# Designing a nanobody against a Streptomycetaceae DUF2867 domain-containing protein

Target sequence: MVKQEQWDVEMSHSRTIQAPPALVWRSLFEVRGTDLPVAGAFLQIRDFPGRLAGRVPAAPRSRTLFERAEDSAFGILSKDEDRLVEMARIARFWEPVPTNGPVVADRAEFDAFRGPGFAKTLISFELTPLGVGTRVVTTTRVATTDSTARRRFLVYWYLIGRFAGVLRTAMLAAMERRALALASGAA

Starting nanobody, numbered sequentially along the chain: QVQLQESGGGLVQAGGSLRLSCAASGRTHRILQMGWFRQAPGKEREFVAAINEFGYETNYADSVKGRFTISRDNAKNTVYLQMNSLKPEDTAVYYCAAQLFRSRTGDYAYWGQGTQVTVSS

All structures and outcomes are computed, not measured, with each effect judged by comparing the scores of predicted interfaces.

## CDR2 and the aromatic contacts

Round 1 makes the binder change Asn52Lys in CDR2, where the asparagine has no stable target contact. The variant is superior by the score and becomes the current lead. Lys52 forms a salt bridge with target Glu67, so its longer, positive side chain probably exploits a previously unused charge.

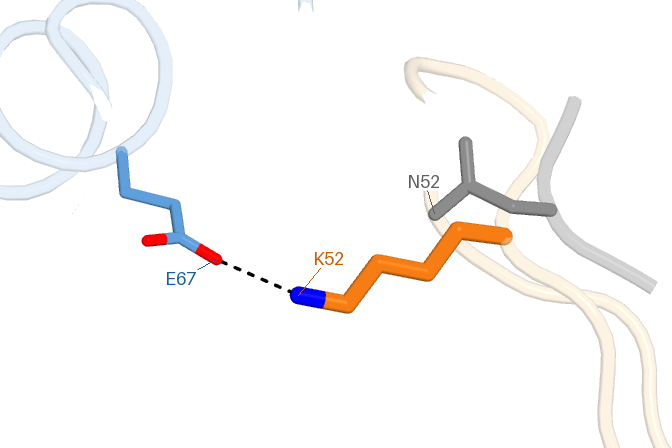
Asn52Lys beside target Glu67, with the old side chain gray, the new one orange and the target blue. The close-ups each come from a single predicted structure, whose polar contacts are dashed; the discussion ignores those that don't recur across predictions.

Round 2 combines Arg27Tyr, Leu32Ile and Phe54Gln. In CDR1, Arg27 pairs with target Asp106, and Leu32 grazes target Phe66 and Glu70. In CDR2, Phe54 rests against target Phe29, Phe66, Ile76 and Lys79. By the score the result is far inferior, and the lead stands. No reliable pose emerges, so contacts cannot explain the loss.

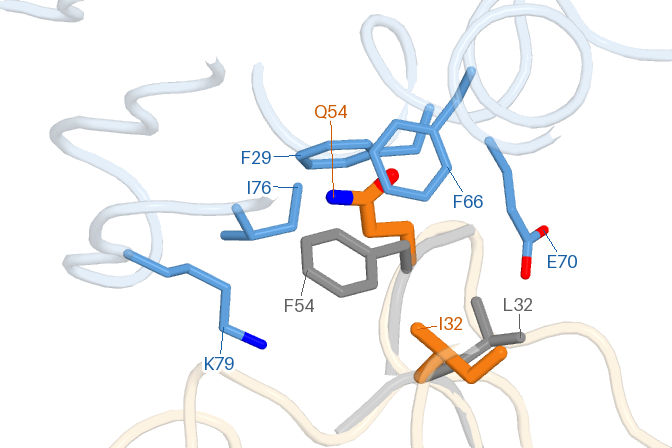
Phe54Gln and Leu32Ile overlaid on the earlier pose, near target Phe29, Phe66, Glu70 and Ile76.

Round 3 tries Phe101Trp in CDR3, where the phenylalanine lies against target Phe66, Glu70, Phe74, Gly75 and Ile76. This proves superior by the score and is kept. Trp101 retains most of that packing, reaches target Ala69 and Met87, and hydrogen-bonds to the backbone of target Phe74. The larger ring and its NH donor, which phenylalanine lacks, likely account for the gain.

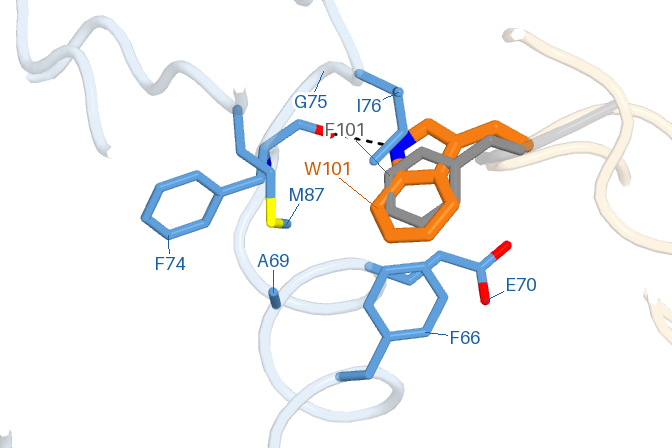
Phe101Trp among target Phe66, Ala69, Glu70, Phe74, Ile76 and Met87.

Round 4 pairs Phe54His with Tyr56Asn. Phe54 covers the hydrophobic patch around target Phe29, while Tyr56 leans on target Arg26 and hydrogen-bonds to target Glu81. The pair scores as far inferior and is dropped. The binder cannot be placed with confidence, perhaps because smaller, more polar side chains supply too little packing.

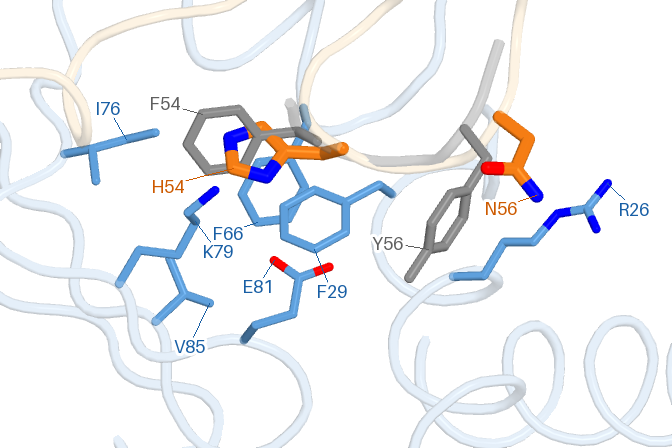
Phe54His and Tyr56Asn near target Arg26, Phe29, Phe66 and Glu81.

Round 5 brings Arg27Gly, Arg102Leu and Ser103Leu. Arg27 forms salt bridges with target Asp106 and Glu109. In CDR3, Arg102 hydrogen-bonds with target Glu70 and touches target Ala73 and Val103, while Ser103 only brushes that glutamate. Far inferior by the score, the variant is set aside. Its pose is uncertain, though losing two arginines beside an acidic surface is a plausible cost.

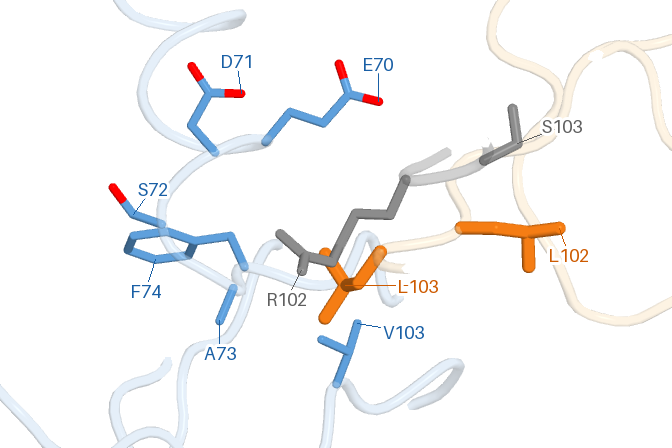
Arg102Leu and Ser103Leu overlaid on the earlier pose, near target Glu70, Ala73 and Val103.

Round 6 tests Phe54Trp, Tyr56Asp and Trp101Tyr. The existing rings at 54 and 101 both contact target Phe66 and Ile76, and Tyr56 meets target Arg26 and Glu81. The current lead stays, as the variant is far inferior by the score. Without a dependable pose, no single change can be blamed.

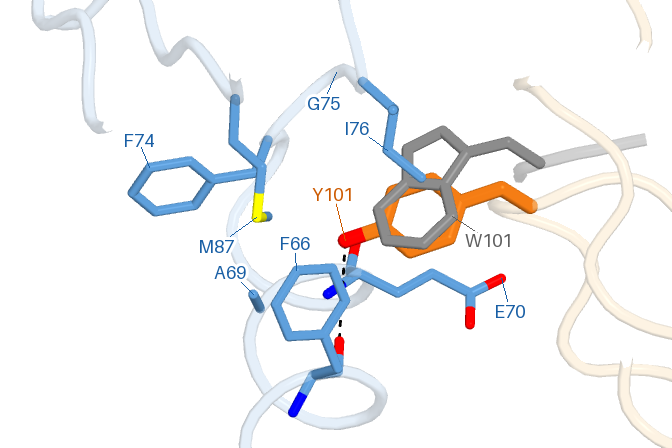
Trp101Tyr beside target Phe66, Glu70, Phe74 and Ile76.

## Around target Glu70 and Phe66

Round 7 makes Leu32Asn and Glu57Asp. Leu32 only skims target Phe66 and Glu70, and Glu57 has no lasting contact. Together they are superior by the score, and both carry forward. Asn32 hydrogen-bonds to target Glu70, whereas Asp57 sits near the like charge of target Glu67. Some contacts lapse, including the bridge from Arg27 to target Glu109. The new hydrogen bond may outweigh these costs, but neither change is tested alone.

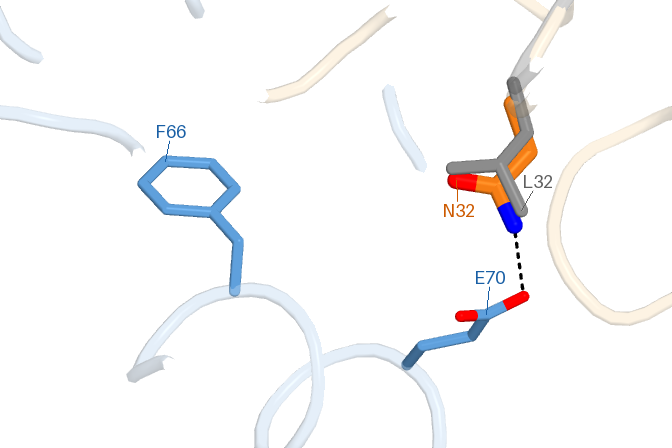
Leu32Asn beside target Phe66 and Glu70.

Round 8 replaces that hydrogen-bonding partner of target Glu70 through Asn32Lys. The score is about level, so the lead keeps asparagine. Lys32 packs against the glutamate and forms a salt bridge with it, while Asp57 comes near the like charge of target Glu30. Either polar partner seems to serve similarly here.

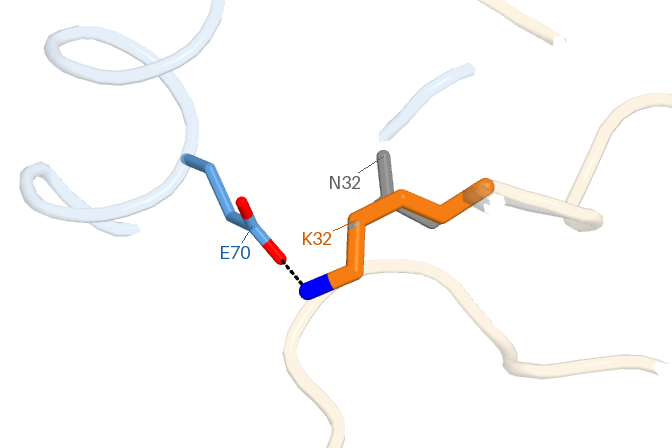
Asn32Lys beside target Glu70.

Round 9 applies Phe54Ile to the ring that touches target Phe29, Phe66, Ile76 and Lys79. It is far inferior by the score and is discarded. Ile54 keeps the hydrophobic partners but misses target Lys79, which also loses its salt bridge to binder Glu53. Hydrophobicity alone appears insufficient, and the ring's reach and flat shape probably matter.

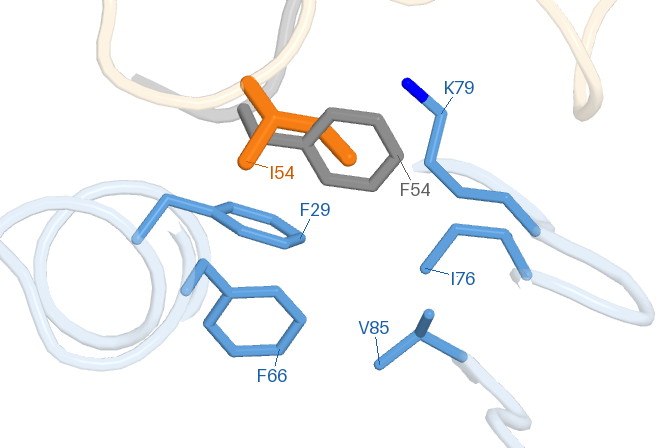
Phe54Ile among target Phe29, Phe66, Ile76 and Lys79.

Round 10 joins Phe54Met and Trp101Ser, replacing both rings that lie on target Phe66 and Ile76. The score rates it far inferior, leaving the lead unchanged. No convincing pose is predicted, possibly because a flexible methionine and a small serine cover too little of the patch.

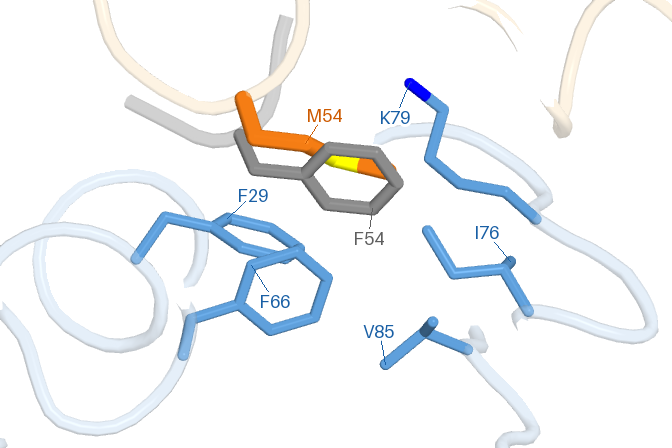
Phe54Met near target Phe29, Phe66, Ile76 and Lys79.

## CDR1 and the target strand from Ile76 to Lys79

Round 11 introduces Arg27His, His29Trp and Arg102Val. Arg27 pairs with target Asp106, His29 lies along the strand and bonds to the backbone of target Ala105, and Arg102 engages target Glu70 and Val103. The combination is far inferior by the score and is not kept. Trp29 preserves most contacts, but His27 has no steady partner, and Val102 loses the bond to the backbone of target Glu70. Framework Arg72 also loses its bridge to target Glu81. These polar losses are a likely cause.

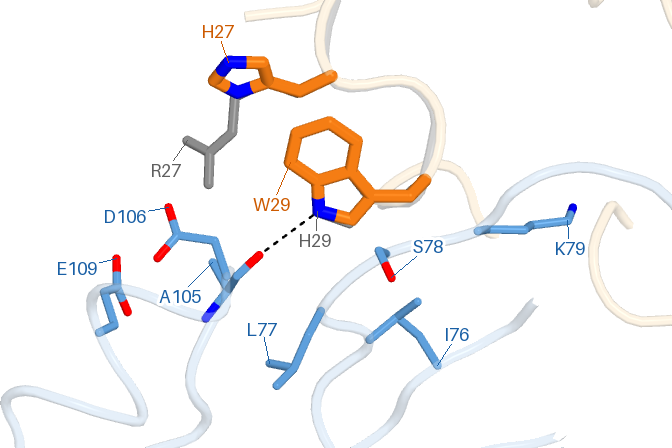
His29Trp and Arg27His near target Ile76 to Lys79, Ala105, Asp106 and Glu109.

Round 12 combines Arg30Gly, Asn32Lys and Glu53Met. Arg30 touches target Ala105, and Asn32 bonds to target Glu70. Glu53 holds target Lys79 by a backbone hydrogen bond and a salt bridge, and lies near target Glu81. Superior by the score, this becomes the current lead. Gly30 makes no stable contact, Lys32 bridges to target Glu70, and Met53 keeps the backbone bond while shedding both charge interactions. The Tyr56 backbone gains a bond to target Glu30. Since Lys32 alone scores level, the gain probably involves the other changes, perhaps through relieved repulsion at position 53.

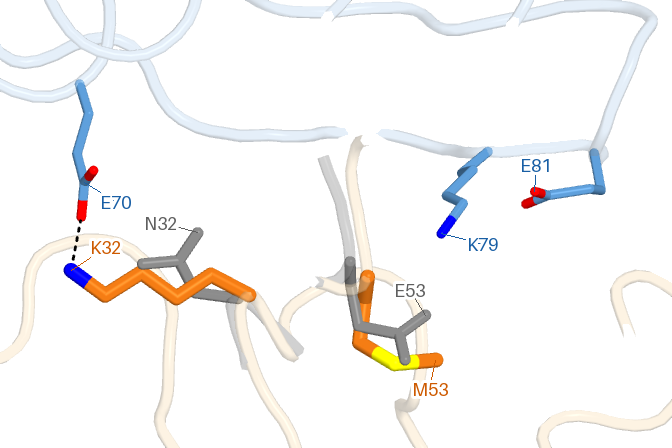
Glu53Met and Asn32Lys with target Glu70, Lys79 and Glu81.

## The hydrophobic patch and the neighbouring acidic helix

Round 13 makes Phe54Gln alone, at the ring contacting target Phe29, Phe66, Ile76 and Lys79. The outcome is far inferior by the score, so phenylalanine stays. Gln54 loses target Ile76, and Tyr56 loses its bond to target Glu30. A polar amide likely suits this greasy surface poorly.

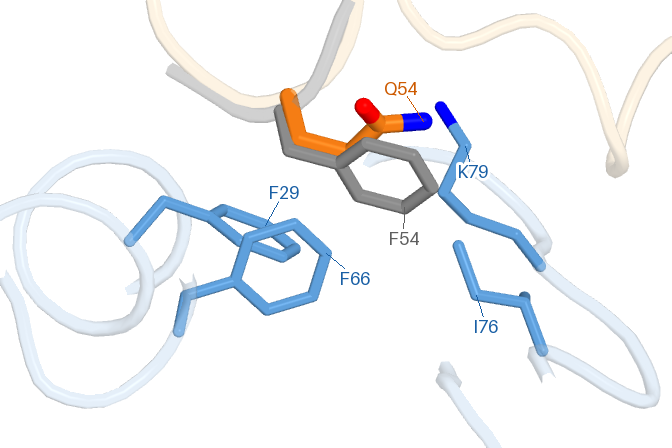
Phe54Gln among target Phe29, Phe66, Ile76 and Lys79.

Round 14 puts a shorter amide against the same target residues with Phe54Asn. This too scores as far inferior and is dropped. Asn54 hydrogen-bonds to target Lys79 but no longer packs against it or target Ile76. The new bond apparently cannot replace the ring's packing.

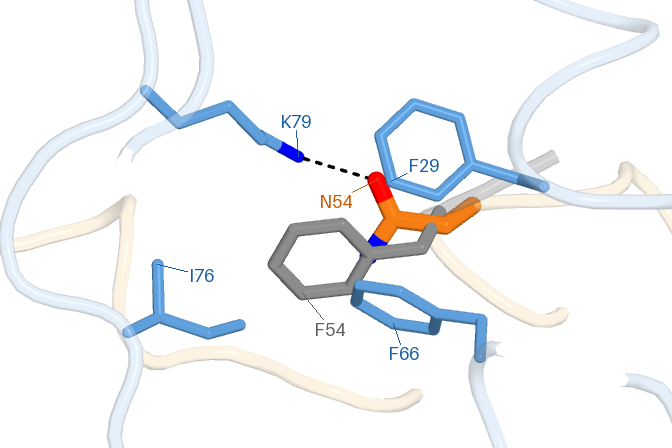
Phe54Asn among target Phe29, Phe66, Ile76 and Lys79.

Round 15 tries Lys32Tyr, replacing the lysine paired with target Glu70. By the score it is inferior, and the lead holds. Tyr32 merely grazes target Glu67, and Arg102 loses part of its hold on target Glu70. Binder Arg104 gains bridges to target Glu70 and Asp71 but also approaches target Arg63. This rearrangement seems not to repay the lost contacts.

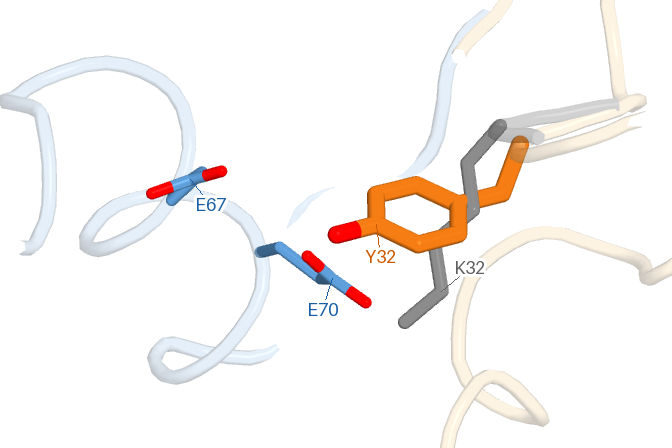
Lys32Tyr beside target Glu67 and Glu70.

Round 16 tests Lys32Arg, Phe54Tyr and Arg102Thr. Lys32 and Arg102 both engage target Glu70, while Phe54 covers the hydrophobic patch. The variant comes out inferior by the score and is not adopted. Arg32 keeps the salt bridge and Tyr54 keeps the ring's partners, but Thr102 only brushes target Val103. Losing Arg102 is a plausible cause, though the changes are not separated.

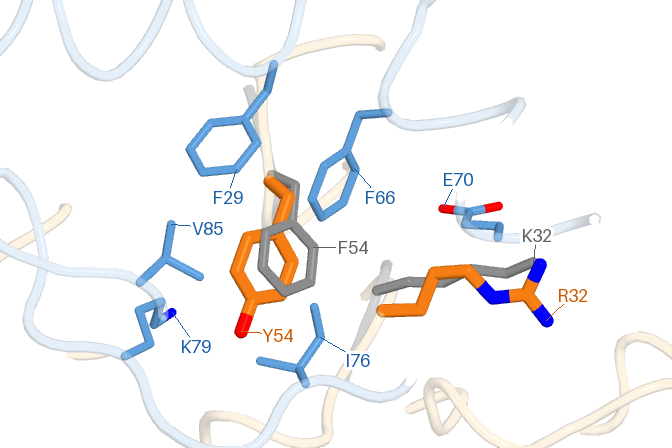
Phe54Tyr and Lys32Arg near target Phe29, Phe66, Glu70, Ile76 and Lys79.

## The whole interface

The best design is the lead from round 12, far superior to the start by the score and with a confidently predicted interface. It carries Arg30Gly, Leu32Lys, Asn52Lys, Glu53Met, Glu57Asp and Phe101Trp.

Final sequence: QVQLQESGGGLVQAGGSLRLSCAASGRTHGIKQMGWFRQAPGKEREFVAAIKMFGYDTNYADSVKGRFTISRDNAKNTVYLQMNSLKPEDTAVYYCAAQLWRSRTGDYAYWGQGTQVTVSS

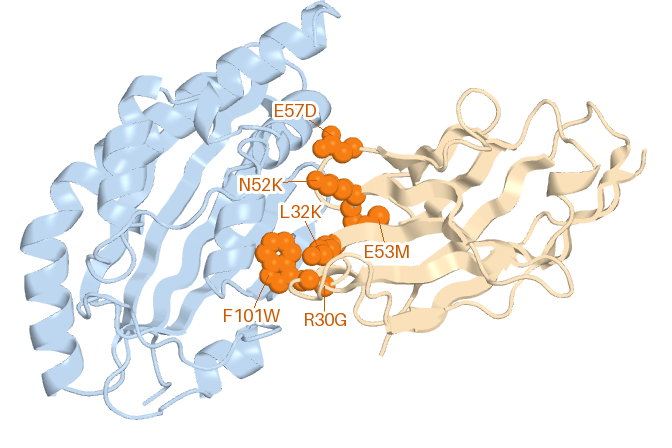
The final complex, with the target pale blue, the binder pale orange and side chains that differ from the start as orange spheres.

The predictions favor a binder with two aromatic anchors over target Phe66 and Ile76: phenylalanine at 54, and tryptophan at 101, where it also bonds to the target backbone. Around them, they favor partners for the target's acids, with lysine at 52 for target Glu67 and lysine or asparagine at 32 for target Glu70.

Binder Arg27, His29, Tyr56 and Arg102 appear worth keeping, and an uncharged residue at 53 may help, though this evidence comes only from combined changes. The predictions disfavor isoleucine or amides at 54, tyrosine at 32, and combinations that remove the arginines facing target Asp106 and Glu70.